Scientist: The target is the UPF0149 protein CGSHiGG_07585 from Haemophilus influenzae: MLISHSDLNQQLKSAGIGFNATELHGFLSGLLCGGLKDQSWLPLLYQFSNDNHAYPTGLVQPVTELYEKISQTLSDVEGFTFELGLTEDENVFAQADSLSDWANQFLLGLGLAQPKLAKEKGEIGEAVDDLQDICQLGYDEDDNEEELAEALEEIIEYVRTIAMLFYSHFNEEEIESKPVLH

The starting design is a 92-residue minibinder: MIEKAKEYLKEYKNNKIRYKVYYVANSDVYIVRVEIFDDDDDDDNILYFVFIFDKNGNLLAQTKEKNMTIYEFISFVYRFLRRRFLRRIFGQ

Where do they meet?

Colleague: On a largely helical, acidic face of the target. The binder's second helix lies along target F80, Y158, T161, I162 and L165, and its arginines pair with target E123, E126, D130 and E154. The binder's first two strands and the loop between them cover target E78 to F80, E153 and E157. All structures here, and all gains or losses in binding, are computed rather than measured.

Scientist: With the starting design as our reference, is the Y78->V variant a tighter or a looser binder?

Colleague: Neither; predicted affinity is about the same. In the second helix, Y78 hydrogen-bonds to target E126 and the E123 backbone. Valine gives up those bonds but still touches target I162 and L165 and adds T161, which may compensate. The reference keeps tyrosine.

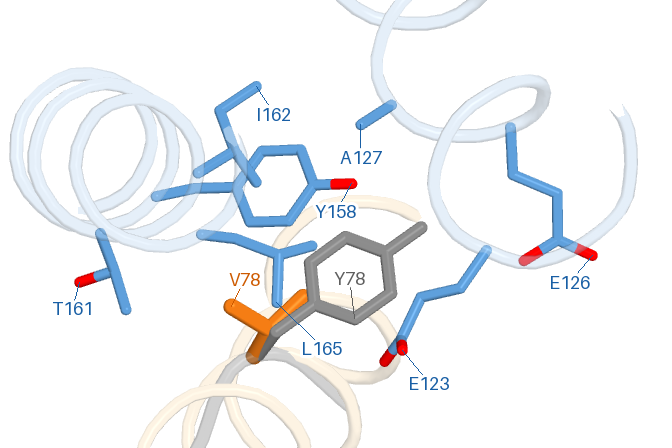
Y78->V near target E123, E126, I162 and L165, with the old side chain gray, the new one orange and target residues blue. Each close-up shows one of several predicted models, with close polar atoms joined by dashes; only those that persist from model to model count as bonds in the text.

Scientist: What outcome is expected for N26->H?

Colleague: Binding is probably impaired, so the reference stands. Histidine in this loop still meets target E153 and E157, but lacks asparagine's hydrogen bond to E157. Binder L81 also loses contact with target E157 and Y158.

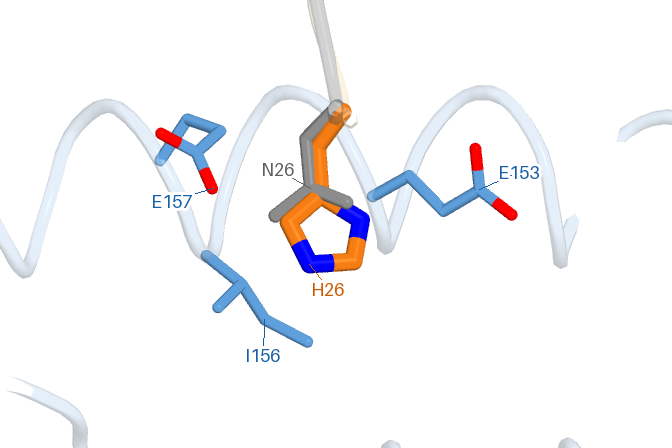
N26->H beside target E153, I156 and E157.

Scientist: True or false: R84->Y with F85->H would favor binding.

Colleague: False; predicted binding is far worse. In the reference helix, R84 forms a salt bridge with target E154, while F85 nestles among target D130, I134, I155 and Y158. The variant cannot be placed reliably. Losing the charge or making the ring polar could each be responsible.

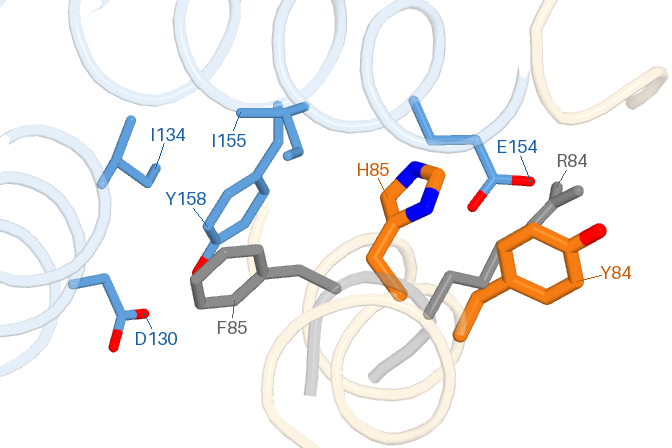
R84->Y and F85->H with target D130, I134, E154, I155 and Y158.

Scientist: How do N26->R and R79->N together alter the interaction?

Colleague: They leave it essentially unaltered in the model, and neither is kept. R26 trades the hydrogen bond to target E157 for a salt bridge with E153, while N79 reduces a salt bridge with target E123 to a hydrogen bond. A gain and a loss may cancel.

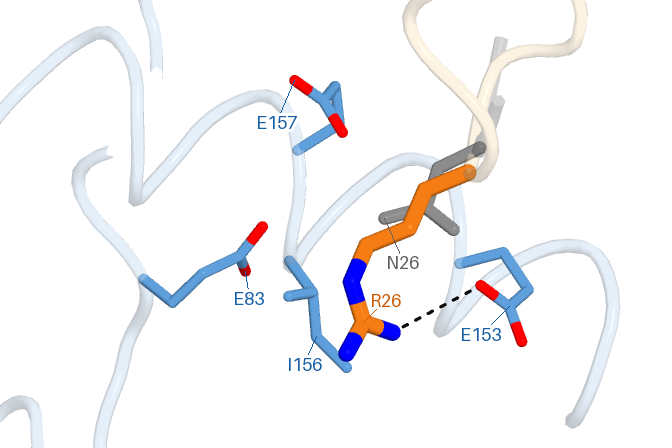
N26->R near target E83, E153, I156 and E157.

Scientist: Does Y22->K weaken or strengthen the association?

Colleague: It is predicted to weaken it greatly. Y22, on the first strand, lies across target E78, G79 and F80 and hydrogen-bonds to the E78 backbone. No dependable arrangement emerges with lysine, suggesting that a positive charge alone cannot replace the ring, even beside an acid.

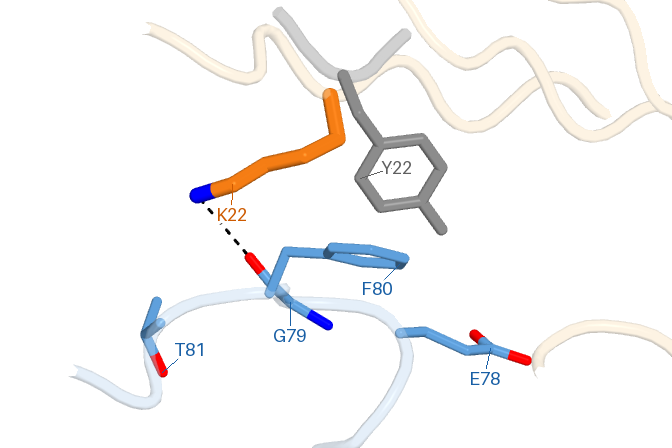
Y22->K beside target E78, G79 and F80.

Scientist: Is binding tighter or looser with N26->H plus R88->I?

Colleague: Tighter, by prediction, and this becomes the reference. Near the helix's end, I88 gives up arginine's salt bridge with target E154 and rests against A151, E154 and I155. H26 hydrogen-bonds to target E153 and reaches I156, while binder S27 bonds to target E154. Since histidine alone is probably unfavorable, the gain seems to need isoleucine, by itself or in combination.

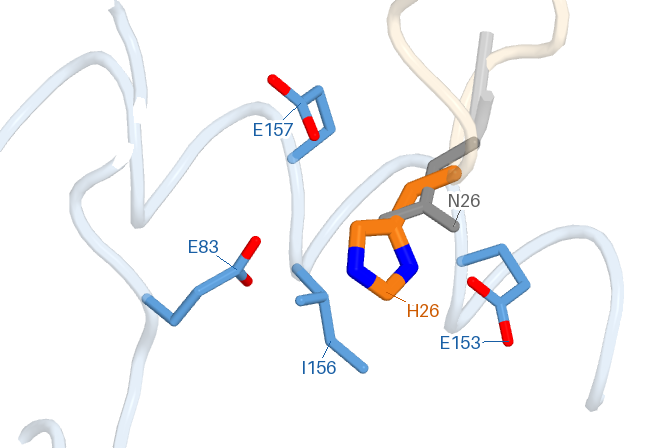
N26->H among target E83, E153, I156 and E157.

Scientist: What should we expect from L81->Y with I89->F?

Colleague: Likely improved binding, and both join the reference. Y81 retains leucine's contacts with target E157 and Y158, though not T161. F89 meets target D133, where isoleucine only grazed L137. Larger rings on the helix may cover the surface better, but their contributions aren't separated here.

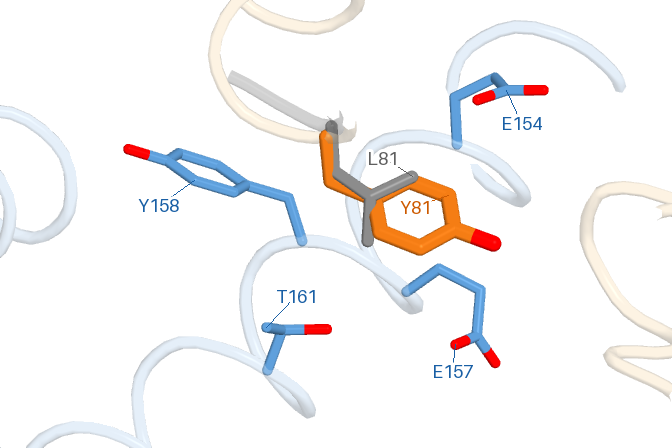
L81->Y with target E154, E157, Y158 and T161.

Scientist: True or false: H26->K with V77->S would favor binding.

Colleague: False; the pair is predicted to disfavor it. Lysine loses histidine's hydrogen bond to target E153. Binder V77 sits against target F80 and T161, which serine hardly reaches. Both the missing bond and a small polar group in a mostly nonpolar spot are plausible costs.

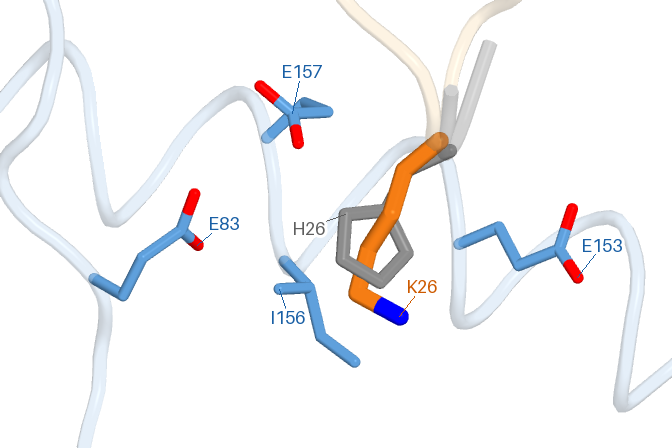
H26->K near target E83, E153, I156 and E157.

Scientist: What does V24->L do to the interaction?

Colleague: It enhances the modelled interaction and is carried forward. On the first strand, valine touches only target E157 in the reference, whereas leucine also reaches F80, apparently a benefit of its length. Binder I31 loses its own contact with target F80, but in the neighboring loop H26 gains a hydrogen bond to target E83, and S27 to target E157.

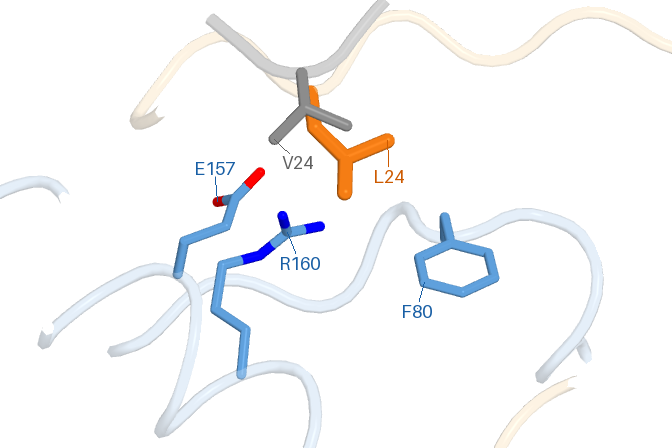
V24->L beside target F80, E157 and R160.

Scientist: Do Y22->R and I70->Y weaken or strengthen the association?

Colleague: They do neither, as computed, so the reference stays. R22 preserves the bond to the target's E78 backbone and the contacts with G79 and F80; perhaps its flat end mimics a ring better than lysine can. On the helix, Y70 hydrogen-bonds to target E78 but loses isoleucine's contacts with target V77 and I175.

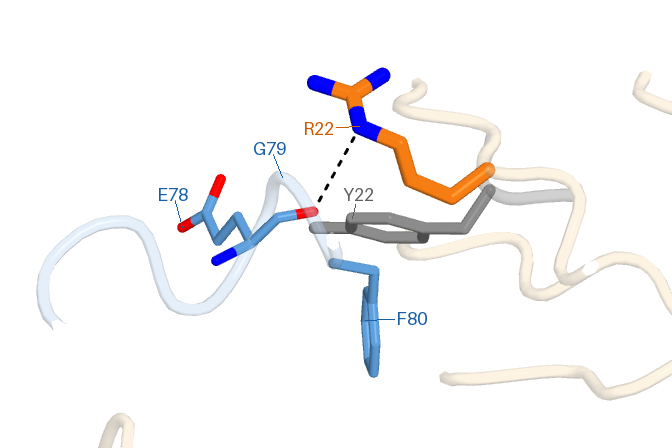
Y22->R alongside target E78, G79 and F80.

Scientist: Is the variant with H26->Y and F90->R tighter or looser?

Colleague: Looser, according to the prediction. Y26 adds contact with target R160 and a backbone hydrogen bond to target E157, but loses histidine's bonds to E83 and E153. F90 only brushes target D133, and arginine finds no lasting partner there. The loop's altered bonding may be the cost, though neither mutation is isolated.

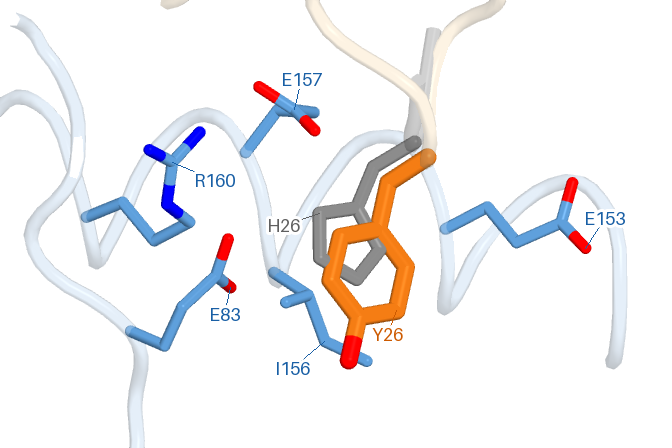
H26->Y with target E83, E153, E157 and R160.

Scientist: What is the expected outcome of Y71->N with F85->Y?

Colleague: Likely comparable to the reference, which is retained. Early in the helix, Y71 bonds to target E123 and leans on L165, S168 and H169; asparagine instead makes hydrogen bonds with target S168 and E176. Y85 keeps the ring contacts with target D130, I134 and Y158 and adds I155, so the hydroxyl appears tolerated.

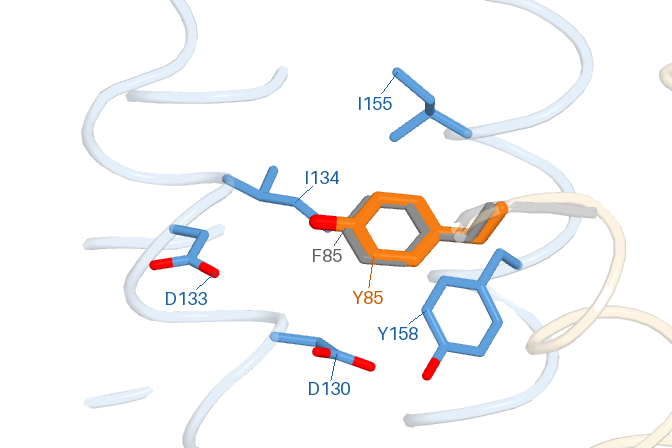
F85->Y among target D130, I134, I155 and Y158.

Scientist: True or false: S75->I with V77->H would favor binding.

Colleague: False; a large loss is predicted. I75 touches target E123 and L165 but cannot make serine's hydrogen bond to E123. H77 keeps target F80 but loses T161, and binder Y22 loses its hold on target E78 and F80. Extra bulk on the helix may push the strand away from the target.

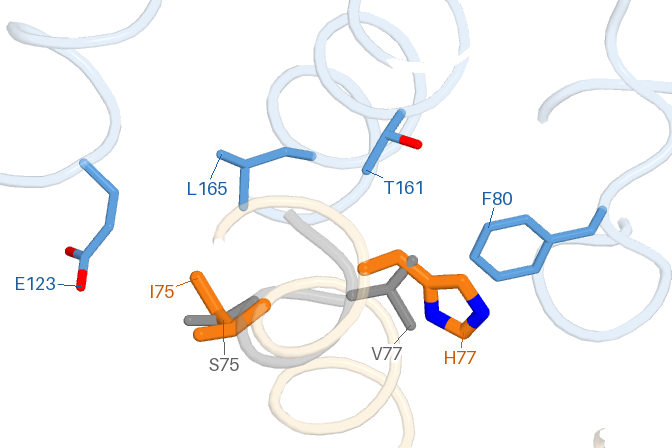
S75->I and V77->H near target F80, E123, T161 and L165.

Scientist: How does Y78->F alter the interaction?

Colleague: It leaves the predicted interaction about the same and isn't adopted. Phenylalanine keeps the ring's contacts with target E123, A127, Y158, I162 and L165, dropping only the hydrogen bonds. That suggests the hydroxyl adds little net benefit, perhaps because it bonds equally well to water.

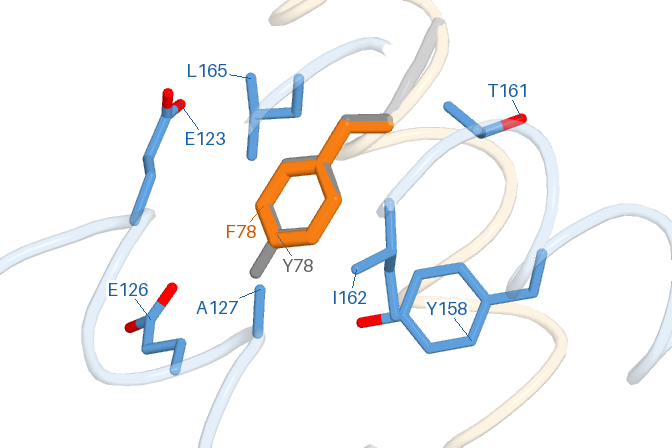
Y78->F with target E123, E126, Y158, I162 and L165.

Scientist: Does L24->R with Y71->L weaken or strengthen the association?

Colleague: It weakens it sharply in the model. R24 gains a salt bridge with target E157 and a hydrogen bond to T161, but sits near the target's positive R160. L71 retains only target S168, losing E123, L165 and H169. Repulsion, the cost of burying a charge and lost ring contacts could all outweigh the new bonds.

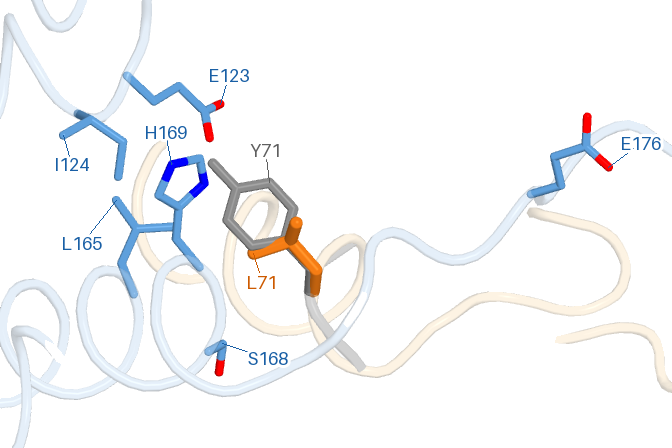
Y71->L near target E123, L165, S168 and H169.

Scientist: Is the F89->I variant tighter or looser?

Colleague: Neither; computed affinity roughly matches the reference, which keeps F89. The ring touches target D133 and L137, while isoleucine has no consistent contact. Since this reversal costs so little, the earlier gain from the pair probably owes more to L81->Y.

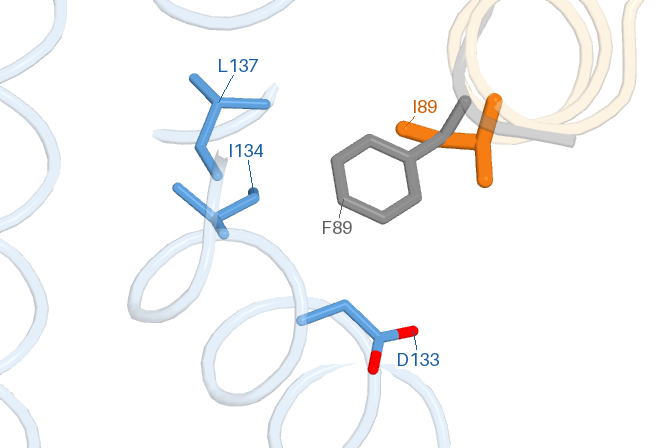
F89->I beside target D133, I134 and L137.

Scientist: What is expected of Y78->V in the present reference?

Colleague: Likely comparable binding again, so tyrosine stays. Valine sheds the hydrogen bonds and the contacts with target E123, A127 and Y158, but sits against T161, I162 and L165. Binder Y81 also picks up target T161. Covering target I162 and L165, which every residue tried here does, may be enough.

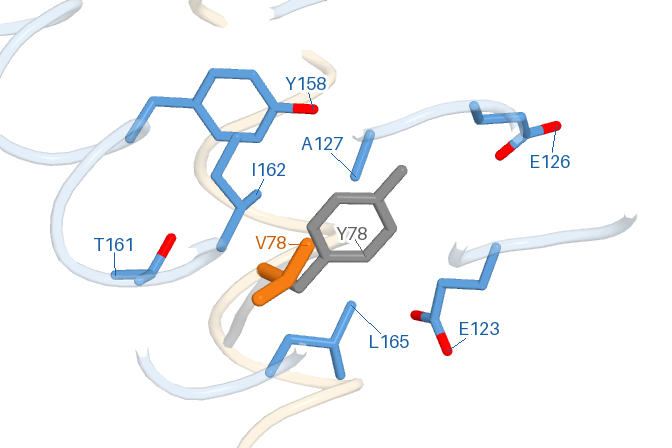
Y78->V among target E123, Y158, T161, I162 and L165.

Scientist: True or false: L24->I with I88->L would favor binding.

Colleague: False; predicted binding is weaker. I24 keeps target E157 but no longer reaches F80, and binder H26 loses its bonds to target E83 and E153. L88 meets target A151 and E154 just as isoleucine does. The contacts point toward position 24, where isoleucine branches near the backbone like valine, but the pairing leaves that unproven.

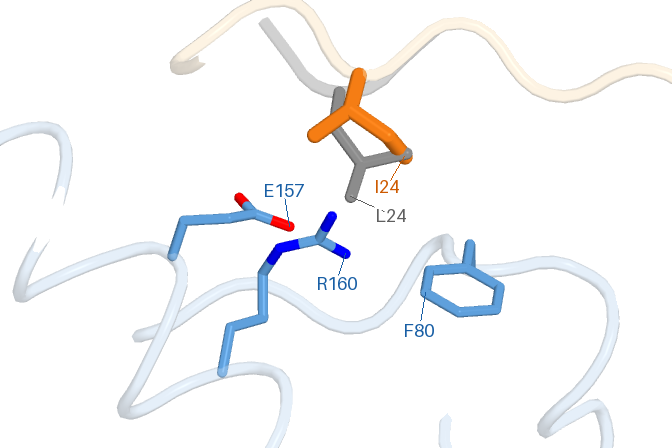
L24->I beside target F80, E157 and R160.

Scientist: Which design comes out best overall?

Colleague: The one carrying V24->L, N26->H, L81->Y, R88->I and I89->F. It is predicted to bind far better than the start, with a confidently modelled interface. Its sequence is: MIEKAKEYLKEYKNNKIRYKVYYLAHSDVYIVRVEIFDDDDDDDNILYFVFIFDKNGNLLAQTKEKNMTIYEFISFVYRFYRRRFLRIFFGQ

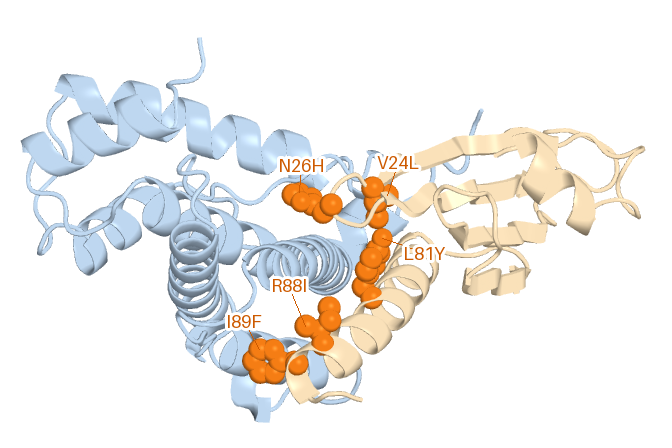
The final complex, with the target pale blue, the binder pale orange and side chains that differ from the start as orange spheres.

Scientist: So what does this target want from a binder?

Colleague: The predictions favor close nonpolar cover of target F80 and the helix bearing Y158, edged with polar partners for the acids. On the binder's strand, that means leucine at 24 and a flat, hydrogen-bonding side chain such as tyrosine at 22. In the loop they favor histidine at 26, bonded to target E83 and E153, though its benefit appears only in company with I88.

Along the binder's helix, they favor compact valine at 77, tyrosine at 81, phenylalanine or tyrosine at 85 and isoleucine at 88, with S75 and R84 facing target acids. I74 and R82 also sit in the interface, but are never varied. Positions 78 and 89 accept either aromatic or branched hydrophobic residues.

The predictions argue against lysine at 22 and, from paired mutations only, against arginine or isoleucine at 24, lysine or tyrosine at 26, polar residues at 77, and replacing R84 and F85 with tyrosine and histidine. Although the site is acidic, no variant that introduces a lysine or arginine improves predicted binding, so fit appears to matter more than added charge.